# Minibinder design against an MntA family antitoxin

The target is the MntA family adenylyltransferase antitoxin of a type VII toxin-antitoxin system from Sellimonas.

Target sequence: MCYTIDEIREKIEDTAQKYQIQQIILFGSYAKGTATEESDIDFVVHYGENCRGLKCIEFQLGLEDVLGKEVDVVNIKQVPHYLTRDILKEGLILYDVDRTRDEIDRRNHQVLQRYTEVTRAV

Starting binder: SRIARILREFVRELRKIAEILGVDIDEIIDKYDSEDMDEDVQLAYAAANVFRDLMEKADDEDDEEKKEEALEIAEEASKLKEEILEEL

Predicted structure:
Amino acid sequence: MCYTIDEIREKIEDTAQKYQIQQIILFGSYAKGTATEESDIDFVVHYGENCRGLKCIEFQLGLEDVLGKEVDVVNIKQVPHYLTRDILKEGLILYDVDRTRDEIDRRNHQVLQRYTEVTRAV
Amino acid sequence: SRIARILREFVRELRKIAEILGVDIDEIIDKYDSEDMDEDVQLAYAAANVFRDLMEKADDEDDEEKKEEALEIAEEASKLKEEILEEL
Repeated sequence: MCYTIDEIREKIEDTAQKYQIQQIILFGSYAKGTATEESDIDFVVHYGENCRGLKCIEFQLGLEDVLGKEVDVVNIKQVPHYLTRDILKEGLILYDVDRTRDEIDRRNHQVLQRYTEVTRAV
Repeated sequence: SRIARILREFVRELRKIAEILGVDIDEIIDKYDSEDMDEDVQLAYAAANVFRDLMEKADDEDDEEKKEEALEIAEEASKLKEEILEEL
């Protein structure tokens, strides 16, 4: 059975704190609601100053440990151009040291509303 | 990439060795943090240095059962290191 977005958020929180991560954004099939049991979980990560080099690998392994699945992690500073639209349109903030849960929920709702408005404008 | 996947597997084996030896792998990793331009090459050399440091700690381990267990995992880690070096 595939994780819900809330389950992913809860499971990754302690790992994100351990590695002093600034922000984690969920995108791809899990954000779209099209994931299967074989789907990787896709994240864009804003690393902090204390997570570089091999520690970034340790962080990714830590996420895989808590989720029991392979994950794909993209450094936000290195987002390929072809992914930028998907992240801006469909990306859901799961962790952010500068925002409360209410602020995160409000931001994610705005993203979902923009998608609905684009569909309705047809 | 294939190198990135093999490198993650290598680091996973190093974590197992560190756990067996009661060593904080993050302290060892901090010694080899790099700012080089070729991330894959830099990470591979850093991980190899961590592996060497863990093997030195295993050699110093007084608990023979822990030492033997660490060395068994080191055989797999060594194979992964060679695969990484071949891909470079």

All structures and effects on binding described here are computed predictions, not laboratory measurements.

## Helices 1 and 2 along the target's acidic patch

The first candidate carries binder mutations D26S and M37G, and predicted binding improves. On helix 2, D26 sits close to the like charge of target E58, while the neutral S26 only grazes it. Loop position 37 makes no steady contact either way. Relief of repulsion is the likely benefit, though the mutations are not tested separately. Both enter the baseline.

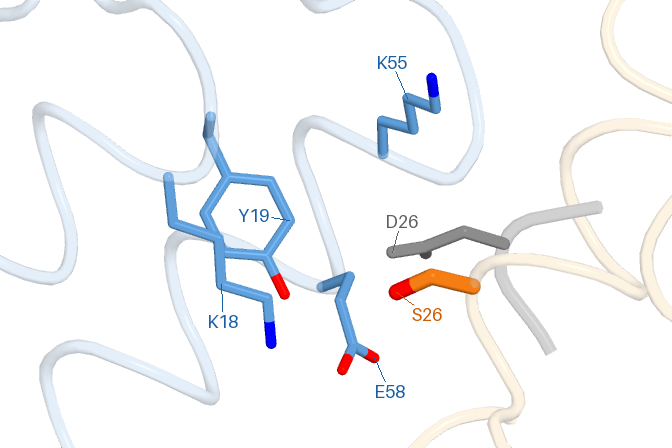
D26S beside target K18, Y19, K55 and E58, with the old side chain gray, the new one orange and target residues blue. Here and below, any dashes link polar atoms that lie close in one sampled model; the text goes by what most predictions agree on, which may be fewer bonds.

Where L7T and R15K are made on helix 1, modelled affinity is preserved. T7 loses most of the leucine's contact with target I57. K15 keeps the salt bridge to target D65 but gives up target E58 and L61. A new bridge from binder D33 to target R52 may compensate. The baseline stays.

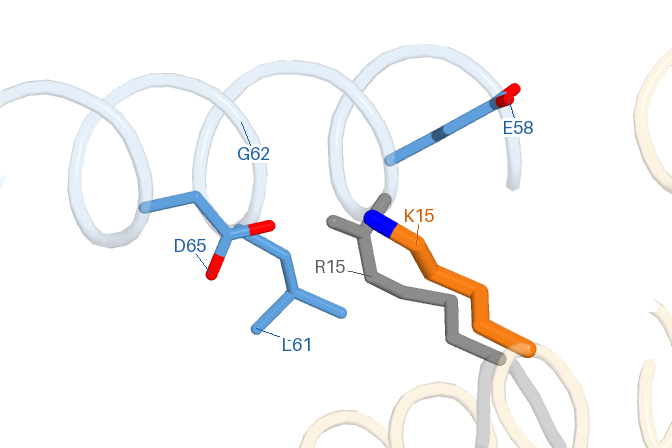
R15K with target E58, L61, G62 and D65.

For the binder carrying R15L and E35Y, predicted association is on par with the baseline. L15 rests against target E58 without forming salt bridges, and loop residue 35 loses its backbone hydrogen bond to target R52. Binder R12 picks up target D65, perhaps covering for the missing charge. Neither mutation is kept.

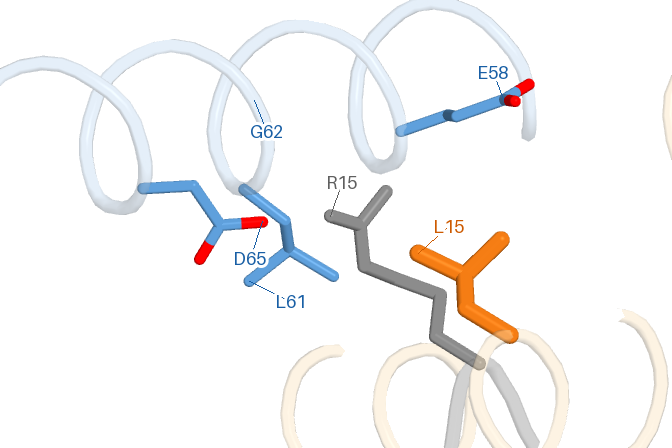
R15L with target E58, L61, G62 and D65.

## The loop and helices around target R52 to I57

Binding with R8M and L43F is predicted to worsen. In the baseline, R8 on helix 1 lies against target I57 and Q60, and L43 on helix 3 against target G53 and L54. The candidate cannot be placed reliably on the target, so no new contacts explain the loss. It is dropped.

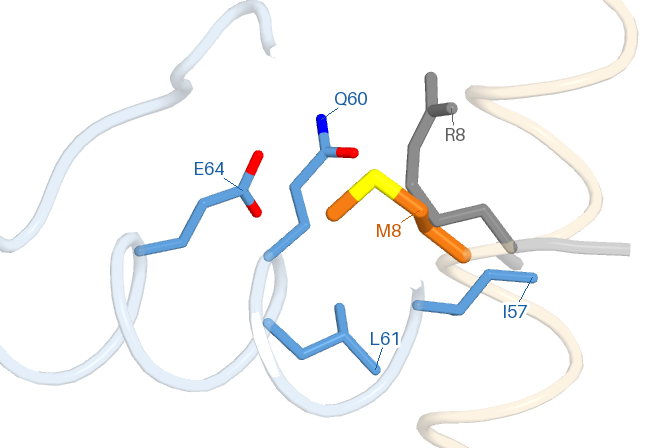
R8M with target I57, Q60, L61 and E64.

Where R8I and D33N are made, computed affinity climbs. I8 keeps the contact with target I57 using a wholly nonpolar side chain. In the loop, D33 only brushes target R52, whereas N33 hydrogen-bonds to the backbone of target R52 and L54. An amide can both donate and accept hydrogen bonds, which may suit this stretch. Both mutations join the baseline, although binder R15 loses its bridge to target E58.

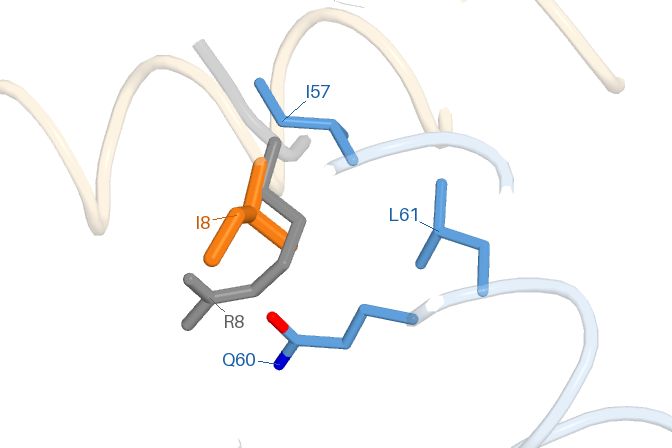
R8I with target I57, Q60 and L61.

With D38M and A47V, modelled association is disfavored relative to the baseline. Loop residue 38 trades a hydrogen bond to the backbone of target G53 for simple packing. On helix 3, V47 makes less contact with target L54 than alanine does. Binder N33 and L43 gain contact with that leucine, apparently too little to compensate, and the pair is discarded.

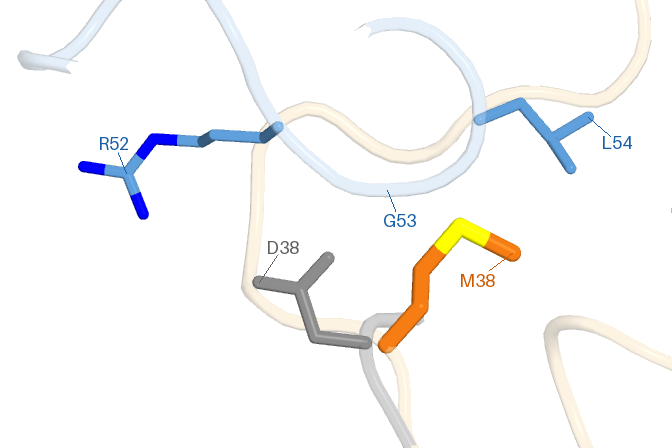
D38M with target R52, G53 and L54.

## Contacts along target E58 to D65

Predicted binding with R15E and I29L worsens. E15 still touches target L61, but the bridge to target D65 gives way to like charges near both E58 and D65. On helix 2, L29 covers target L54 and E58 as isoleucine does. Repulsion is the likelier cause, and binder R12 also loses its bridge to target E64. The baseline stands.

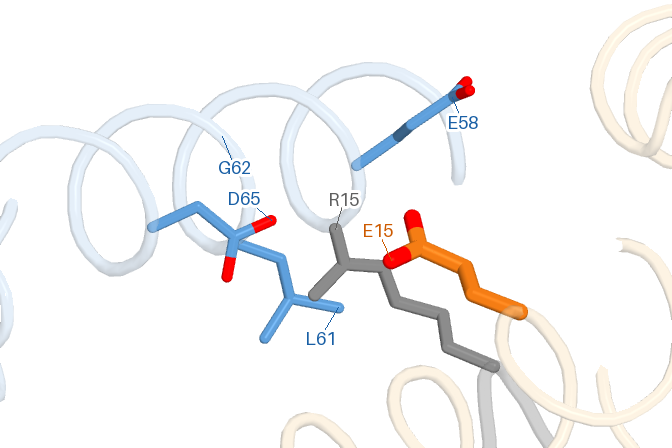
R15E with target E58, L61, G62 and D65.

Where R12H and D38E are made, expected affinity slips. On helix 1, H12 stays against target L61 but lacks the arginine's bridge to target E64. The longer E38 loses the hydrogen bond to target G53. Either loss could matter, and neither mutation is kept.

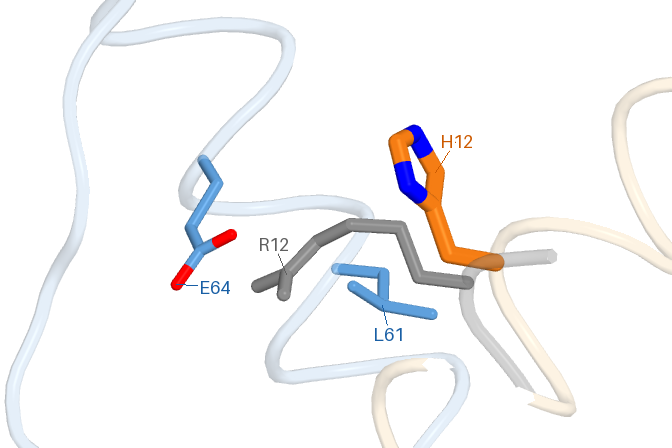
R12H with target L61 and E64.

For the binder carrying L7I and S26H, predicted association is less favorable than the baseline's. Position 7 hardly reaches target I57 with either side chain. H26 leans on target E58 but loses the hydrogen bond that serine makes there in this baseline, suggesting that a small hydroxyl fits better. The candidate is set aside.

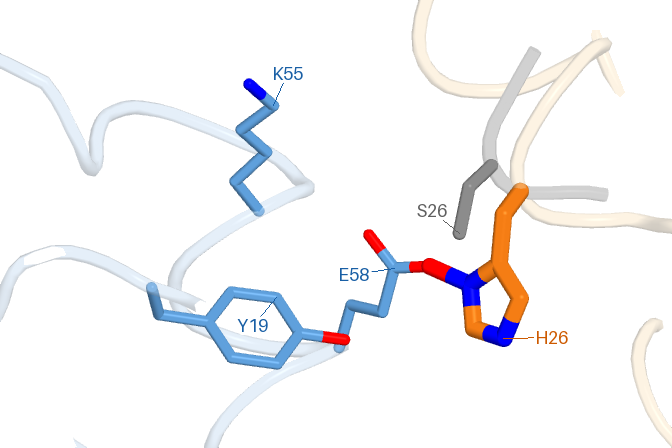
S26H with target Y19, K55 and E58.

Binding with R12E and E35L is computed to weaken. E12 keeps contact with target L61 but puts a negative charge beside target E64, its former salt bridge partner. This plausibly outweighs the backbone hydrogen bond that L35 gains to target R52. The baseline is unchanged.

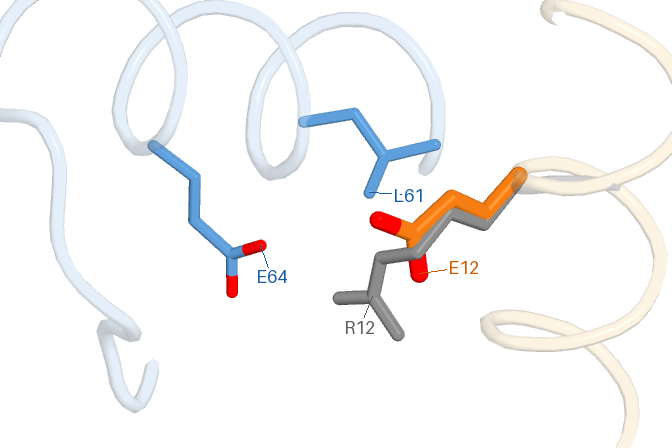
R12E with target L61 and E64.

Where I29R and N33Y are made, modelled affinity falls. R29 retains its packing and bridges to target E58, but also approaches the positive target K55. Binder S26 and D30 lose their respective bonds to those two residues. Y33 packs against and hydrogen-bonds to target R52, without the asparagine's hold on the backbone. The new bonds seem not to repay those displaced, and both mutations are dropped.

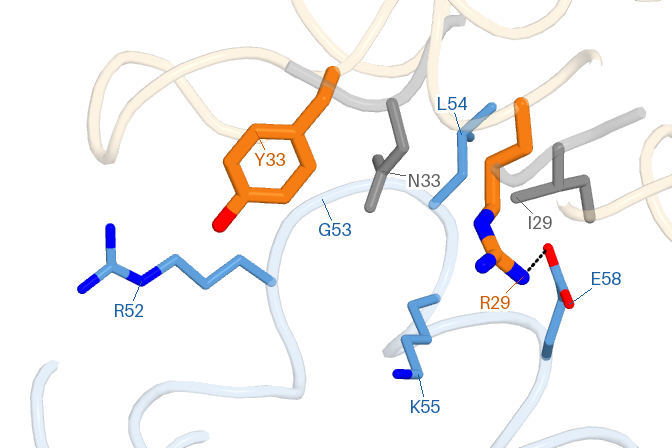
I29R and N33Y with target R52, G53, L54, K55 and E58.

With R12M and R15F, predicted association is strongly disfavored relative to the baseline. Both arginines flank target L61 and bridge to target E64 and D65, respectively. Their nonpolar replacements leave no dependable bound arrangement, possibly because neither can pair with these acids. The candidate goes no further.

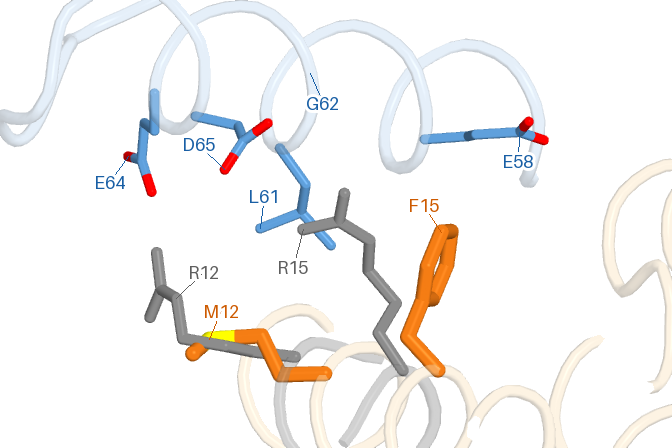
R12M and R15F with target E58, L61, G62, E64 and D65.

## Packing around target L54, I57 and L61

Binding with S34P and A46G is predicted to improve. Loop residue S34 has no steady contact, whereas P34 sits against target L54 and makes a backbone hydrogen bond to target R52. G46 on helix 3 largely withdraws from target L54 as binder N33 and L43 close in, while binder D38 and A47 lose their contacts. Proline may stiffen the loop and glycine may make room. Both enter the baseline.

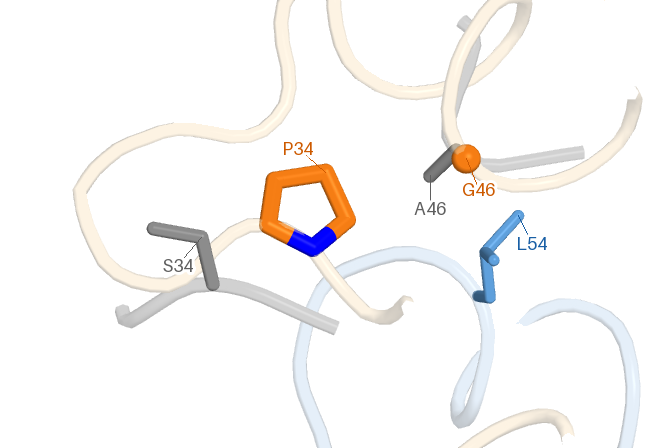
S34P and A46G with target L54.

Where N33L and E35Y are made, computed affinity slips. L33 touches target K55, but its side chain cannot reproduce the hydrogen bonds to the backbone of target R52 and L54. Position 35 only skims target R52 before and after, so the lost amide is the likelier cause. Neither mutation is retained.

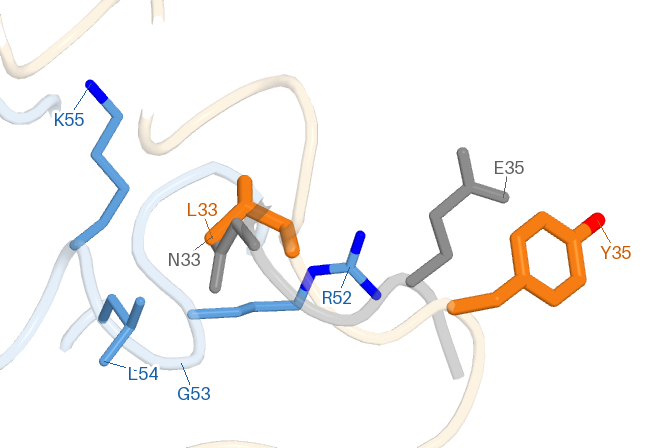
N33L and E35Y with target R52, G53, L54 and K55.

For the binder carrying R15N and L43F, modelled association is far less favorable than the baseline's. The mutations replace the arginine that meets target L61 and D65 and the leucine that meets target G53 and L54. As in the earlier L43F candidate, no reliable placement emerges, hinting that the ring is too bulky, although R15N may contribute. The pair is discarded.

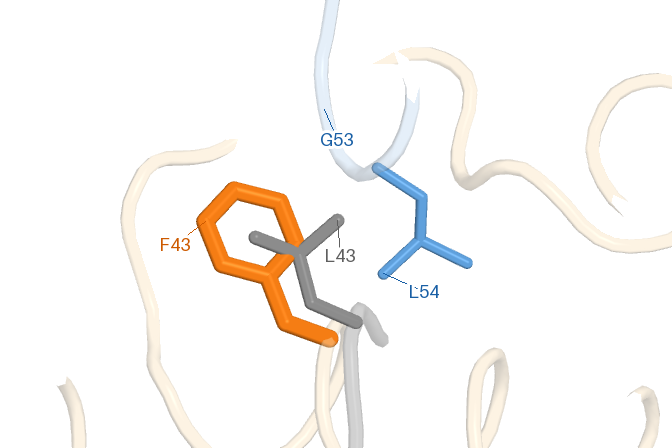
L43F with target G53 and L54.

Predicted binding with V11M and R15K improves. On helix 1, V11 touches target I57 and L61, while M11 touches only I57. K15 preserves the arginine's contacts with target L61 and D65. Binder R12 gains a bridge to target E70, though binder E19 now lies near the like charge of target D65. These mixed changes do not clearly explain the gain. Both mutations are kept.

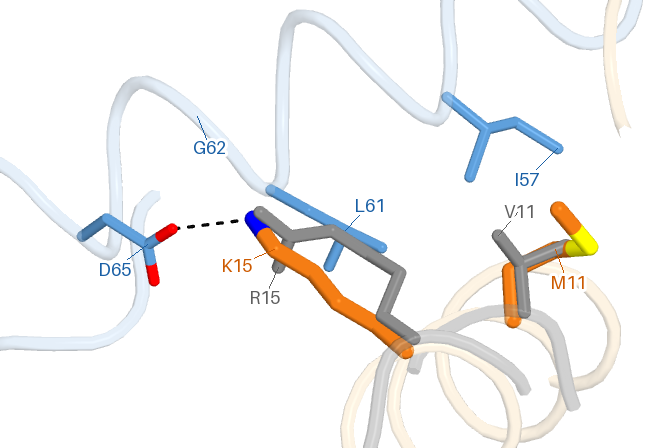
V11M and R15K with target I57, L61, G62 and D65.

## The whole interface

The best design combines R8I, V11M, R15K, D26S, D33N, S34P, M37G and A46G. It is predicted to bind far better than the starting binder, with a confidently modelled interface.

Final binder: SRIARILIEFMRELKKIAEILGVDISEIIDKYNPEDGDEDVQLAYGAANVFRDLMEKADDEDDEEKKEEALEIAEEASKLKEEILEEL

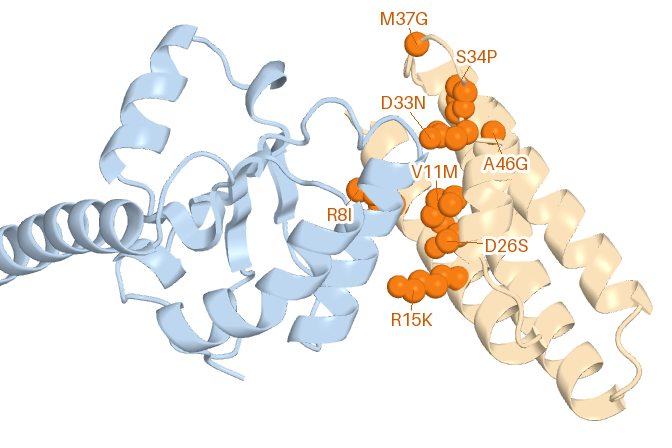
The final complex, with the target pale blue, the binder pale orange and side chains that differ from the start as orange spheres.

Because mutations come in pairs, preferences at single positions are inferences. The predictions favor nonpolar cover for the target's hydrophobic residues: binder I8 and M11 on target I57, and binder I29, P34 and L43 on target L54. Around these they favor an amide at binder position 33 for the target backbone, and a small hydrogen bond donor at 26 for target E58. Binder D30, never varied, pairs with target K55.

Facing target E64, D65 and E70, the predictions favor arginine at binder position 12 and lysine or arginine at 15, although leucine at 15 is tolerated in one candidate that retains R12. They argue against acids at binder positions 12, 15 or 26, removing both positive charges at 12 and 15, arginine at 29, leucine or tyrosine at 33, and phenylalanine at 43.